Designing a minibinder against a phosphohexomutase C-terminal domain

An isoleucine on a β-strand marks this site, a greasy side chain with an arginine, a tryptophan and several acidic loops around it. It belongs to our target, a bacterial alpha-D-phosphohexomutase C-terminal domain-containing protein. Every structure and binding outcome here comes from computation, not measurement.

The target sequence is: MFAEIPKTASTPEIRINSSDERKFAIVSAARDYFASQGYETVDVDGVRLIFPDGWGLVRASNTQPMLSMRFEAESEERLNEIRKLMEDKINELNK

The starting binder, 65 residues long, is: MSRAFFEKNFVKYLKRKYGPLERWPIMSLRVYDTYDEDKKDAVAAVIMKKYGPIIREAYDAVMAL

Folding the sequences together gives this model.
């Protein structure tokens, strides 16, 4: 971790109910979607979007029928923007 | 070399040489720190595939100070 990094805004774990049958497919579809839109992604455990000023993560729980999300950004405004971007898509896919 | 000295000069090198693009490898390294230990090697591989040459260059430059 880098010293003297600007203060950041973050969320705790955000849990969204899903189903054991669909949870991994939802995350995989989100990963494919965001990659197709040109976002910088890391797909080691779920999908994480990287921005110059923040990141967002969604992954499926291995043990529960739920999705787990976490966000961090250099400002509350950017945090909310990244959250909206990812949460809106996840909610669409989780229908 | 202390961690704080390394980190400050690593960022300084990237800013000087790569300008605005320095934020992408830096944010990637912050992301790496957030993963559990059992996943860090896999995350490092992804990051190094994308930013490895720039990260290695900056690391080498700082270690030569």
């Amino acid at each position: 971790m880098f010293a003297e990094i600007p203060k950041t805004a973050s969320t705790p774990e955000i849990r969204i109910n899903s189903s054991d049958e669909r949870k991994f497919a939802i995350v995989s579809a989100a990963r494919d979607y965001f990659a197709s839109q040109g976002y910088e992604t890391v797909d080691v455990d779920g999908v994480r979007l990287i921005f110059p000023d923040g990141w967002g993560l969604v992954r499926a729980s291995n043990t529960q029928p739920m999705l787990s999300m976490r966000f961090e950004a250099e400002s509350e405004e950017r945090l909310n923007e990244i959250r909206k971007l990812m949460e809106d898509k996840i909610n669409e896919l989780n229908k | 070399m202390s961690r704080a000295f390394f980190e400050k000069n690593f960022v300084k090198y990237l800013k000087r040489k790569y300008g605005p693009l320095e934020r992408w490898p830096i944010m990637s390294l912050r992301v790496y720190d957030t993963y559990d230990e059992d996943k860090k090697d896999a995350v490092a591989a992804v990051i190094m595939k994308k930013y490895g040459p720039i990260i290695r260059e900056a690391y080498d430059a700082v270690m030569a100070l």

That isoleucine is the target's Ile50. The binder lays its second helix across it, while the first helix meets the target's Phe2 and the third meets Val44. Each design modifies the running best, initially the starting binder.

The first design changes tyrosine 35 to isoleucine, and is classed as affinity-reducing in the prediction. The binder's Tyr35, in a loop, packs and hydrogen-bonds against the target's Arg48. Isoleucine has neither ring nor hydroxyl, which may be why the variant finds no reliable pose.

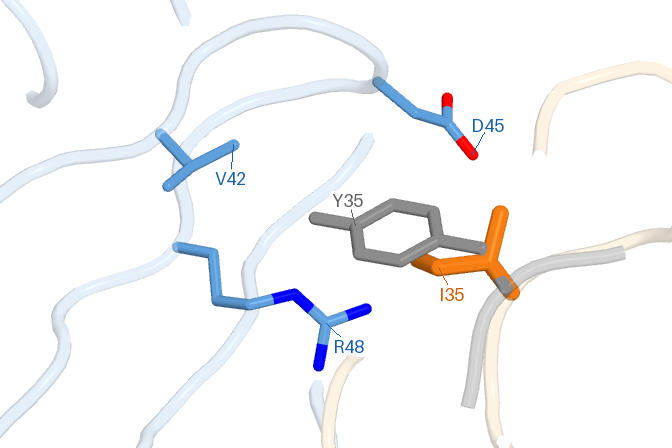
Tyrosine 35 to isoleucine near Val42, Asp45 and Arg48, with the old side chain gray, the new one orange and target residues blue. Only one of the repeated predictions is pictured each time, with dashes for its possible hydrogen bonds; the text goes by what most predictions agree on, which may be fewer bonds.

Think of arginine 30 to lysine with lysine 39 to tyrosine as a predicted downgrade. The binder's Arg30 touches the target's Ile5 and pairs with Glu72, while Lys39 lies against the target's Val44 and Asp45. The variant cannot be placed with confidence, and either substitution could be responsible.

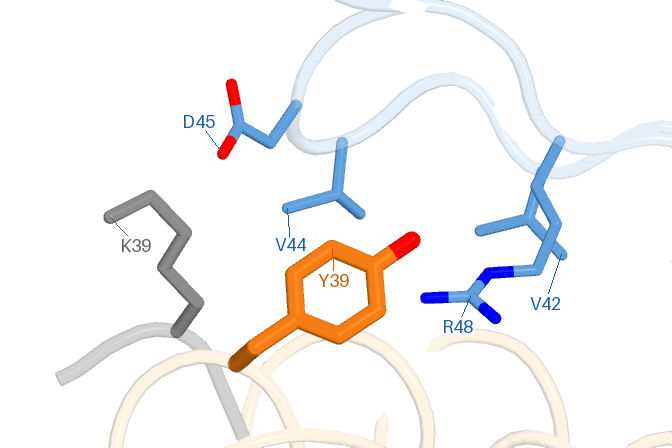
Lysine 39 to tyrosine, overlaid on the earlier pose near the target's Val44 and Asp45.

Applied to the running best, arginine 23 to glutamine is predicted to disfavor binding. This second-helix arginine rests on the target's Pro52 and forms a salt bridge with Glu74. No dependable pose emerges with glutamine, plausibly because the charge is gone.

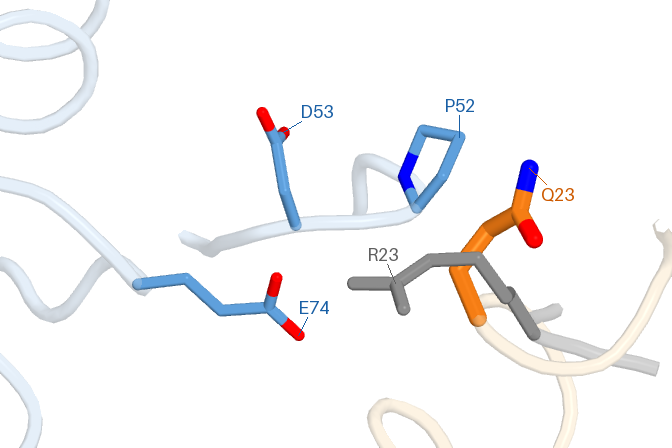
Arginine 23 to glutamine beside the target's Pro52, Asp53 and Glu74.

For modelled binding, phenylalanine 10 to isoleucine with valine 31 to aspartate is harmful. The binder's Phe10 contacts the target's Phe2, and Val31 nestles among the target's Arg48, Ile50 and Trp55. The pose becomes uncertain. Burying a carboxylate there is probably costly, though the two effects cannot be separated.

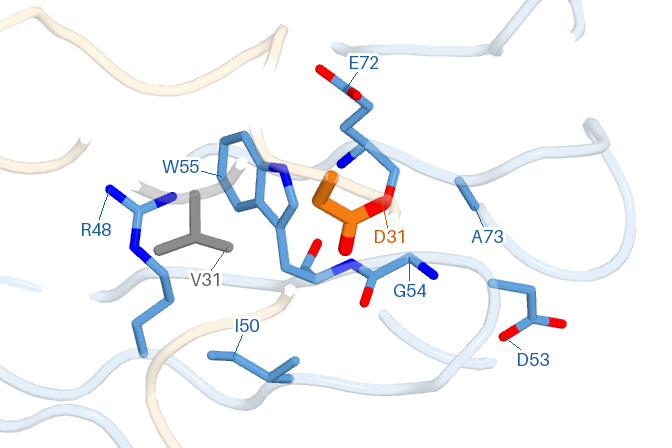
Valine 31 to aspartate, overlaid on the earlier pose near the target's Arg48, Ile50 and Trp55.

The tryptophan 24 to tyrosine variant shows improved predicted binding. Tyrosine keeps the tryptophan's contacts with the target's Glu40, Phe51 and Pro52 and adds Ile50, suggesting that the smaller ring seats better. This becomes the running best.

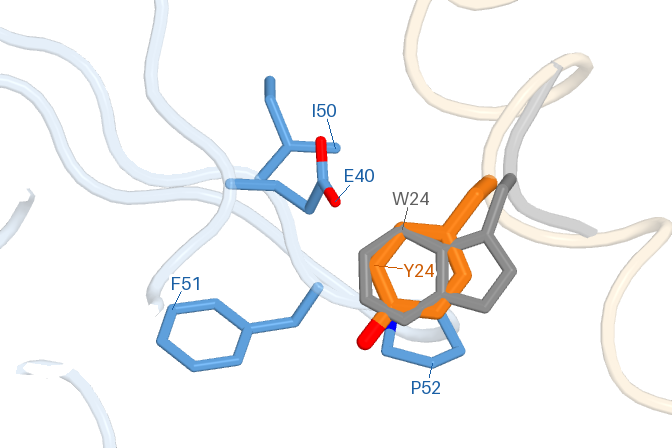
Tryptophan 24 to tyrosine among the target's Glu40, Ile50, Phe51 and Pro52.

Phenylalanine 10 to leucine with valine 43 to isoleucine is classed as affinity-reducing by the computation. One removes the ring that meets the target's Phe2; the other enlarges a third-helix side chain sitting on the target's Val42 and Val44. Either might account for the unsettled pose.

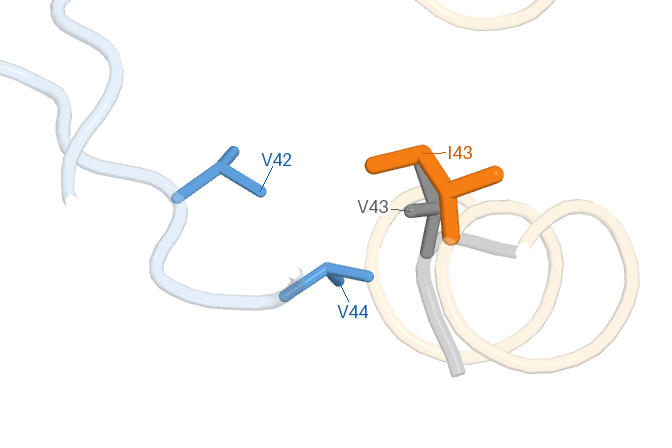
Valine 43 to isoleucine beside the target's Val42 and Val44.

Think of arginine 23 to isoleucine as a large predicted downgrade. In the running best, this arginine also hydrogen-bonds to the backbone of the target's Pro52. Isoleucine can supply neither that bond nor the salt bridge to Glu74, and no convincing pose remains, again pointing to charge.

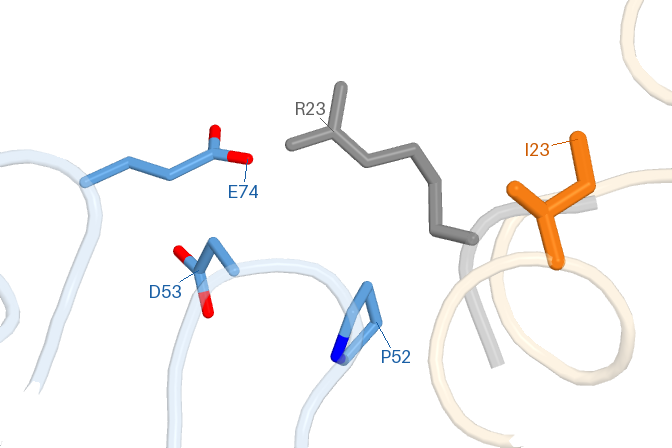
Arginine 23 to isoleucine, overlaid on the earlier pose near the target's Pro52 and Glu74.

Applied to the running best, leucine 29 to glutamine strongly disfavors modelled binding. The leucine, on the second helix, touches the target's Phe2, and the variant has no trustworthy placement. An amide may spoil that greasy contact or the binder's own packing.

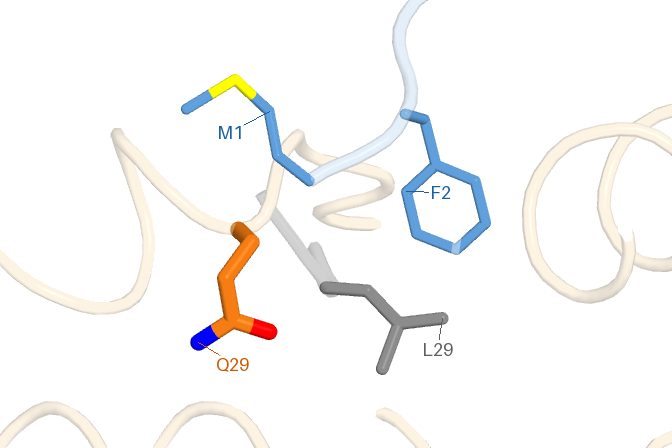
Leucine 29 to glutamine, overlaid on the earlier pose near the target's Met1 and Phe2.

For predicted binding, serine 28 to tyrosine is beneficial. Serine only grazes the target's Ile50, whereas tyrosine covers Glu40, Val42 and Ile50 and hydrogen-bonds to Glu40, apparently filling unused space. The binder's Tyr35 also gains contact with the target's Val44, although its Lys50 loses a hydrogen bond to the target's Thr41 backbone. Tyr28 is carried forward.

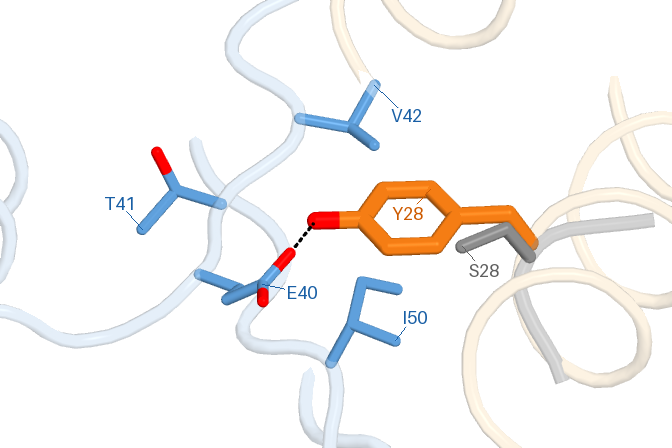
Serine 28 to tyrosine beside the target's Glu40, Val42 and Ile50.

The variant combining arginine 23 to lysine and aspartate 33 to glutamate shows improved computed binding. Lysine stays on the target's Pro52 but, in this model, lacks the arginine's hydrogen bond and salt bridge. Glu33 merely brushes the target's Met1, where aspartate had no steady contact. These contacts do not explain the gain, and neither substitution can claim it alone. Both join the running best.

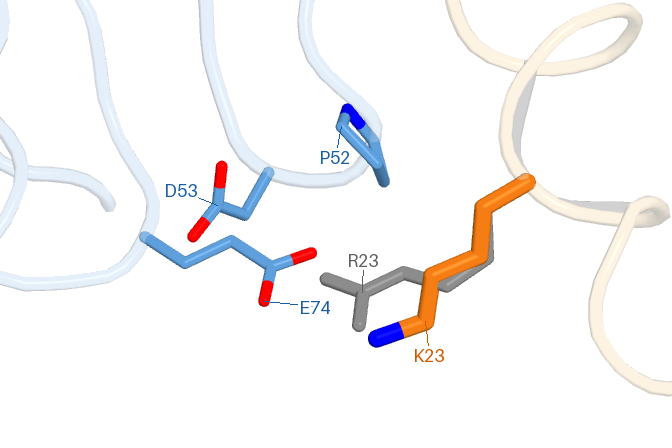
Arginine 23 to lysine near the target's Pro52, Asp53 and Glu74.

Tyrosine 28 to threonine is classed as sharply affinity-reducing in the prediction. Threonine hardly reaches the target's Ile50 and gives up Glu40 and Val42. The binder's Tyr35 and Val43 also lose the target's Val44 and Val42, respectively. The binder's Lys50 regains contacts around the target's Glu40 and Thr41, seemingly poor compensation for the ring.

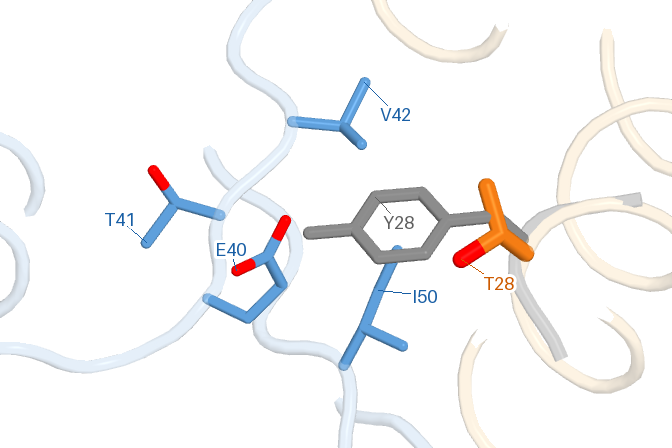
Tyrosine 28 to threonine beside the target's Glu40, Val42 and Ile50.

Think of lysine 23 to tyrosine with leucine 29 to methionine as a major predicted downgrade. Position 23 still meets the target's Pro52, and position 29 its Phe2, so the contacts offer little explanation. Losing the positive charge would fit the earlier designs, but methionine may contribute too.

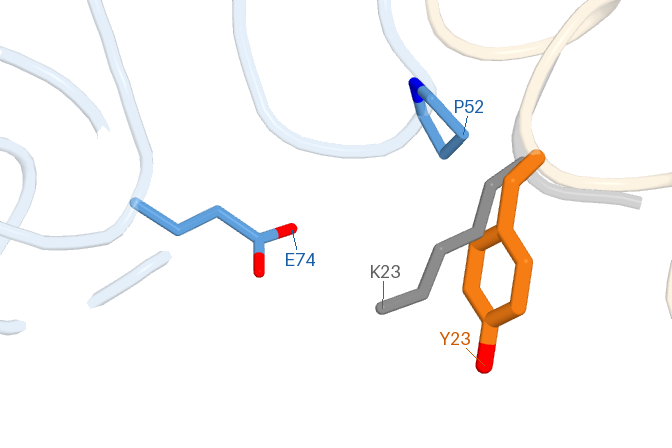
Lysine 23 to tyrosine near the target's Pro52 and Glu74.

Applied to the running best, glutamate 7 to proline heavily disfavors predicted binding. The glutamate packs against the target's Phe2 and hydrogen-bonds to its backbone; proline makes no lasting contact. The binder's Phe10 and Leu29 also leave Phe2, and its Val43 leaves the target's Val42. Proline probably distorts the first helix, spreading the damage.

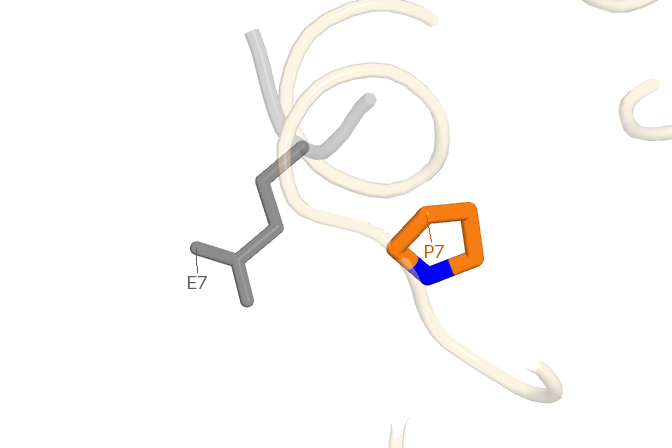
Glutamate 7 to proline, with the old binder overlaid on the new pose and no target residue close enough to draw.

For modelled binding, arginine 30 to lysine, now on its own, is essentially inconsequential. Arginine by this stage only skims the target's Ile5, and lysine forms a salt bridge with Glu72 to no clear benefit, so Arg30 stays. This casts suspicion on lysine 39 to tyrosine in the earlier pair, though the background has changed.

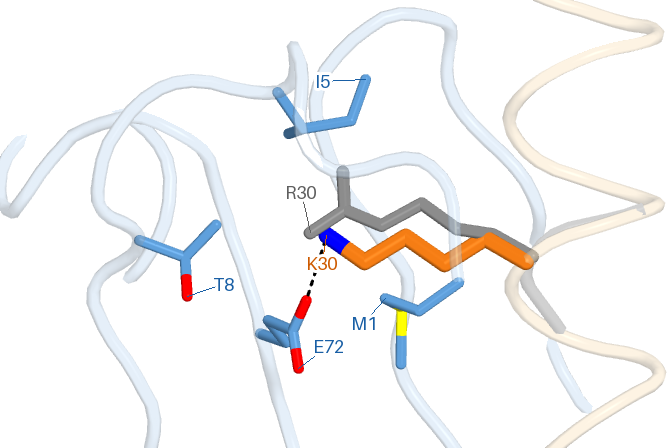
Arginine 30 to lysine near the target's Ile5 and Glu72.

The valine 31 to tryptophan variant shows greatly reduced predicted binding, with no credible pose. The space that valine occupies against the target's Arg48, Ile50 and Trp55 is presumably too tight for an indole.

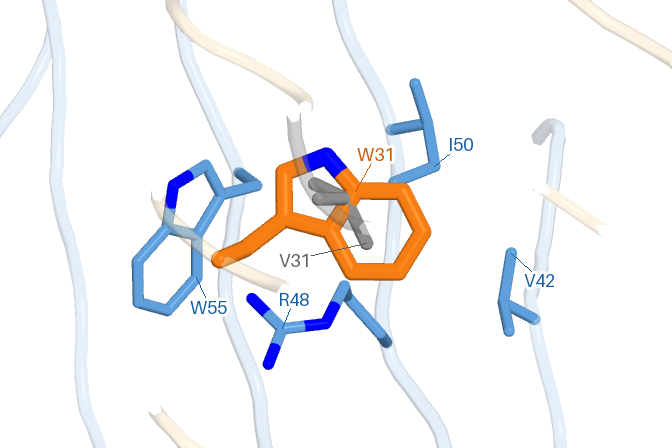
Valine 31 to tryptophan among the target's Val42, Arg48, Ile50 and Trp55.

Valine 43 to tryptophan is classed as severely affinity-reducing by the computation. Valine lies directly on the target's Val42 and Val44, and the variant has no well-defined pose. So bulky a ring likely pushes the third helix away.

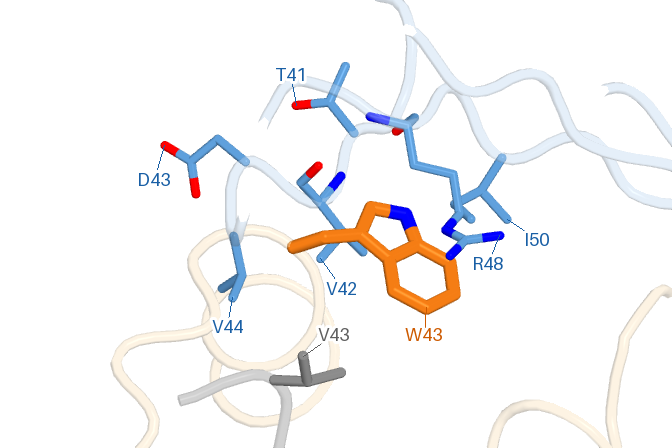
Valine 43 to tryptophan, overlaid on the earlier pose near the target's Val42 and Val44.

Think of proline 25 to valine as a predicted upgrade. Neither residue steadily touches the target, so contacts cannot explain it. Restoring a backbone amide might help the second helix position its neighboring side chains. The running best takes on Val25.

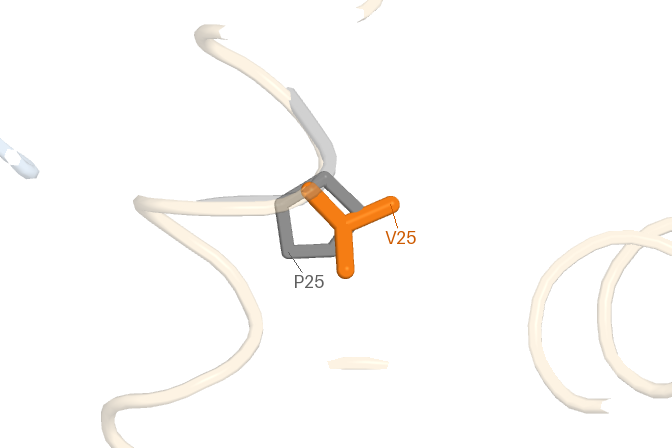
Proline 25 to valine, with no target residue close enough to draw.

Applied to the running best, methionine 27 to serine disfavors computed binding. Methionine spreads over the target's Ile50, Asp53 and Gly54, whereas serine hydrogen-bonds to the backbone of Phe51 and Pro52. Those bonds apparently cannot replace the nonpolar coverage, so Met27 stays.

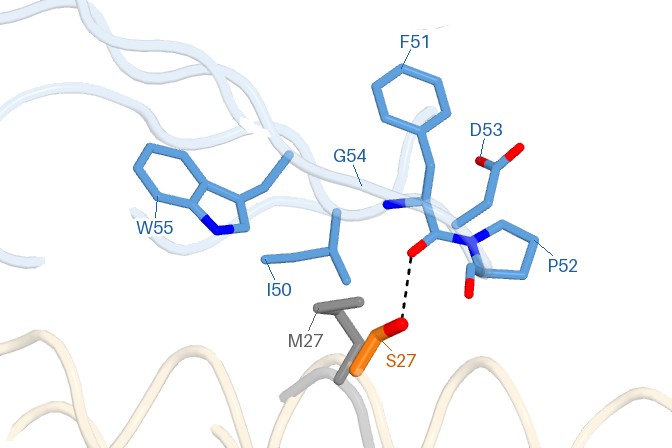
Methionine 27 to serine beside the target's Ile50, Phe51, Pro52, Asp53 and Gly54.

The best design overall carries Lys23, Tyr24, Val25, Tyr28 and Glu33. It is predicted to bind far better than the starting binder, with a confidently modelled interface in which Lys23 does reach the target's Glu74.

Its sequence is: MSRAFFEKNFVKYLKRKYGPLEKYVIMYLRVYETYDEDKKDAVAAVIMKKYGPIIREAYDAVMAL

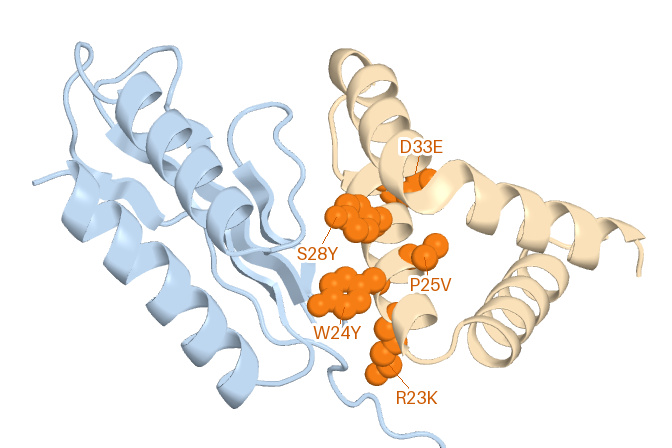
The final complex, with the target pale blue, the binder pale orange and side chains that differ from the start as orange spheres.

The predictions favor a binder that surrounds the target's Ile50 with tyrosines at 24 and 28, methionine at 27 and a compact valine at 31. On the polar rim, they favor a positive side chain at binder position 23 facing the target's Glu74, and Tyr35 joining Thr34 in hydrogen bonds to the target's Arg48. The target's Glu40 is met by the binder's Tyr28, Lys50 and Tyr51, while its Val42 and Val44 suit small nonpolar partners such as the binder's Ala42, Val43 and Val46.

The models argue against tryptophan at binder positions 31 and 43, small polar residues at 27 and 28, and an uncharged residue at 23. They also disfavor proline at 7 and glutamine at 29, even though neither position steadily contacts the target in the final model.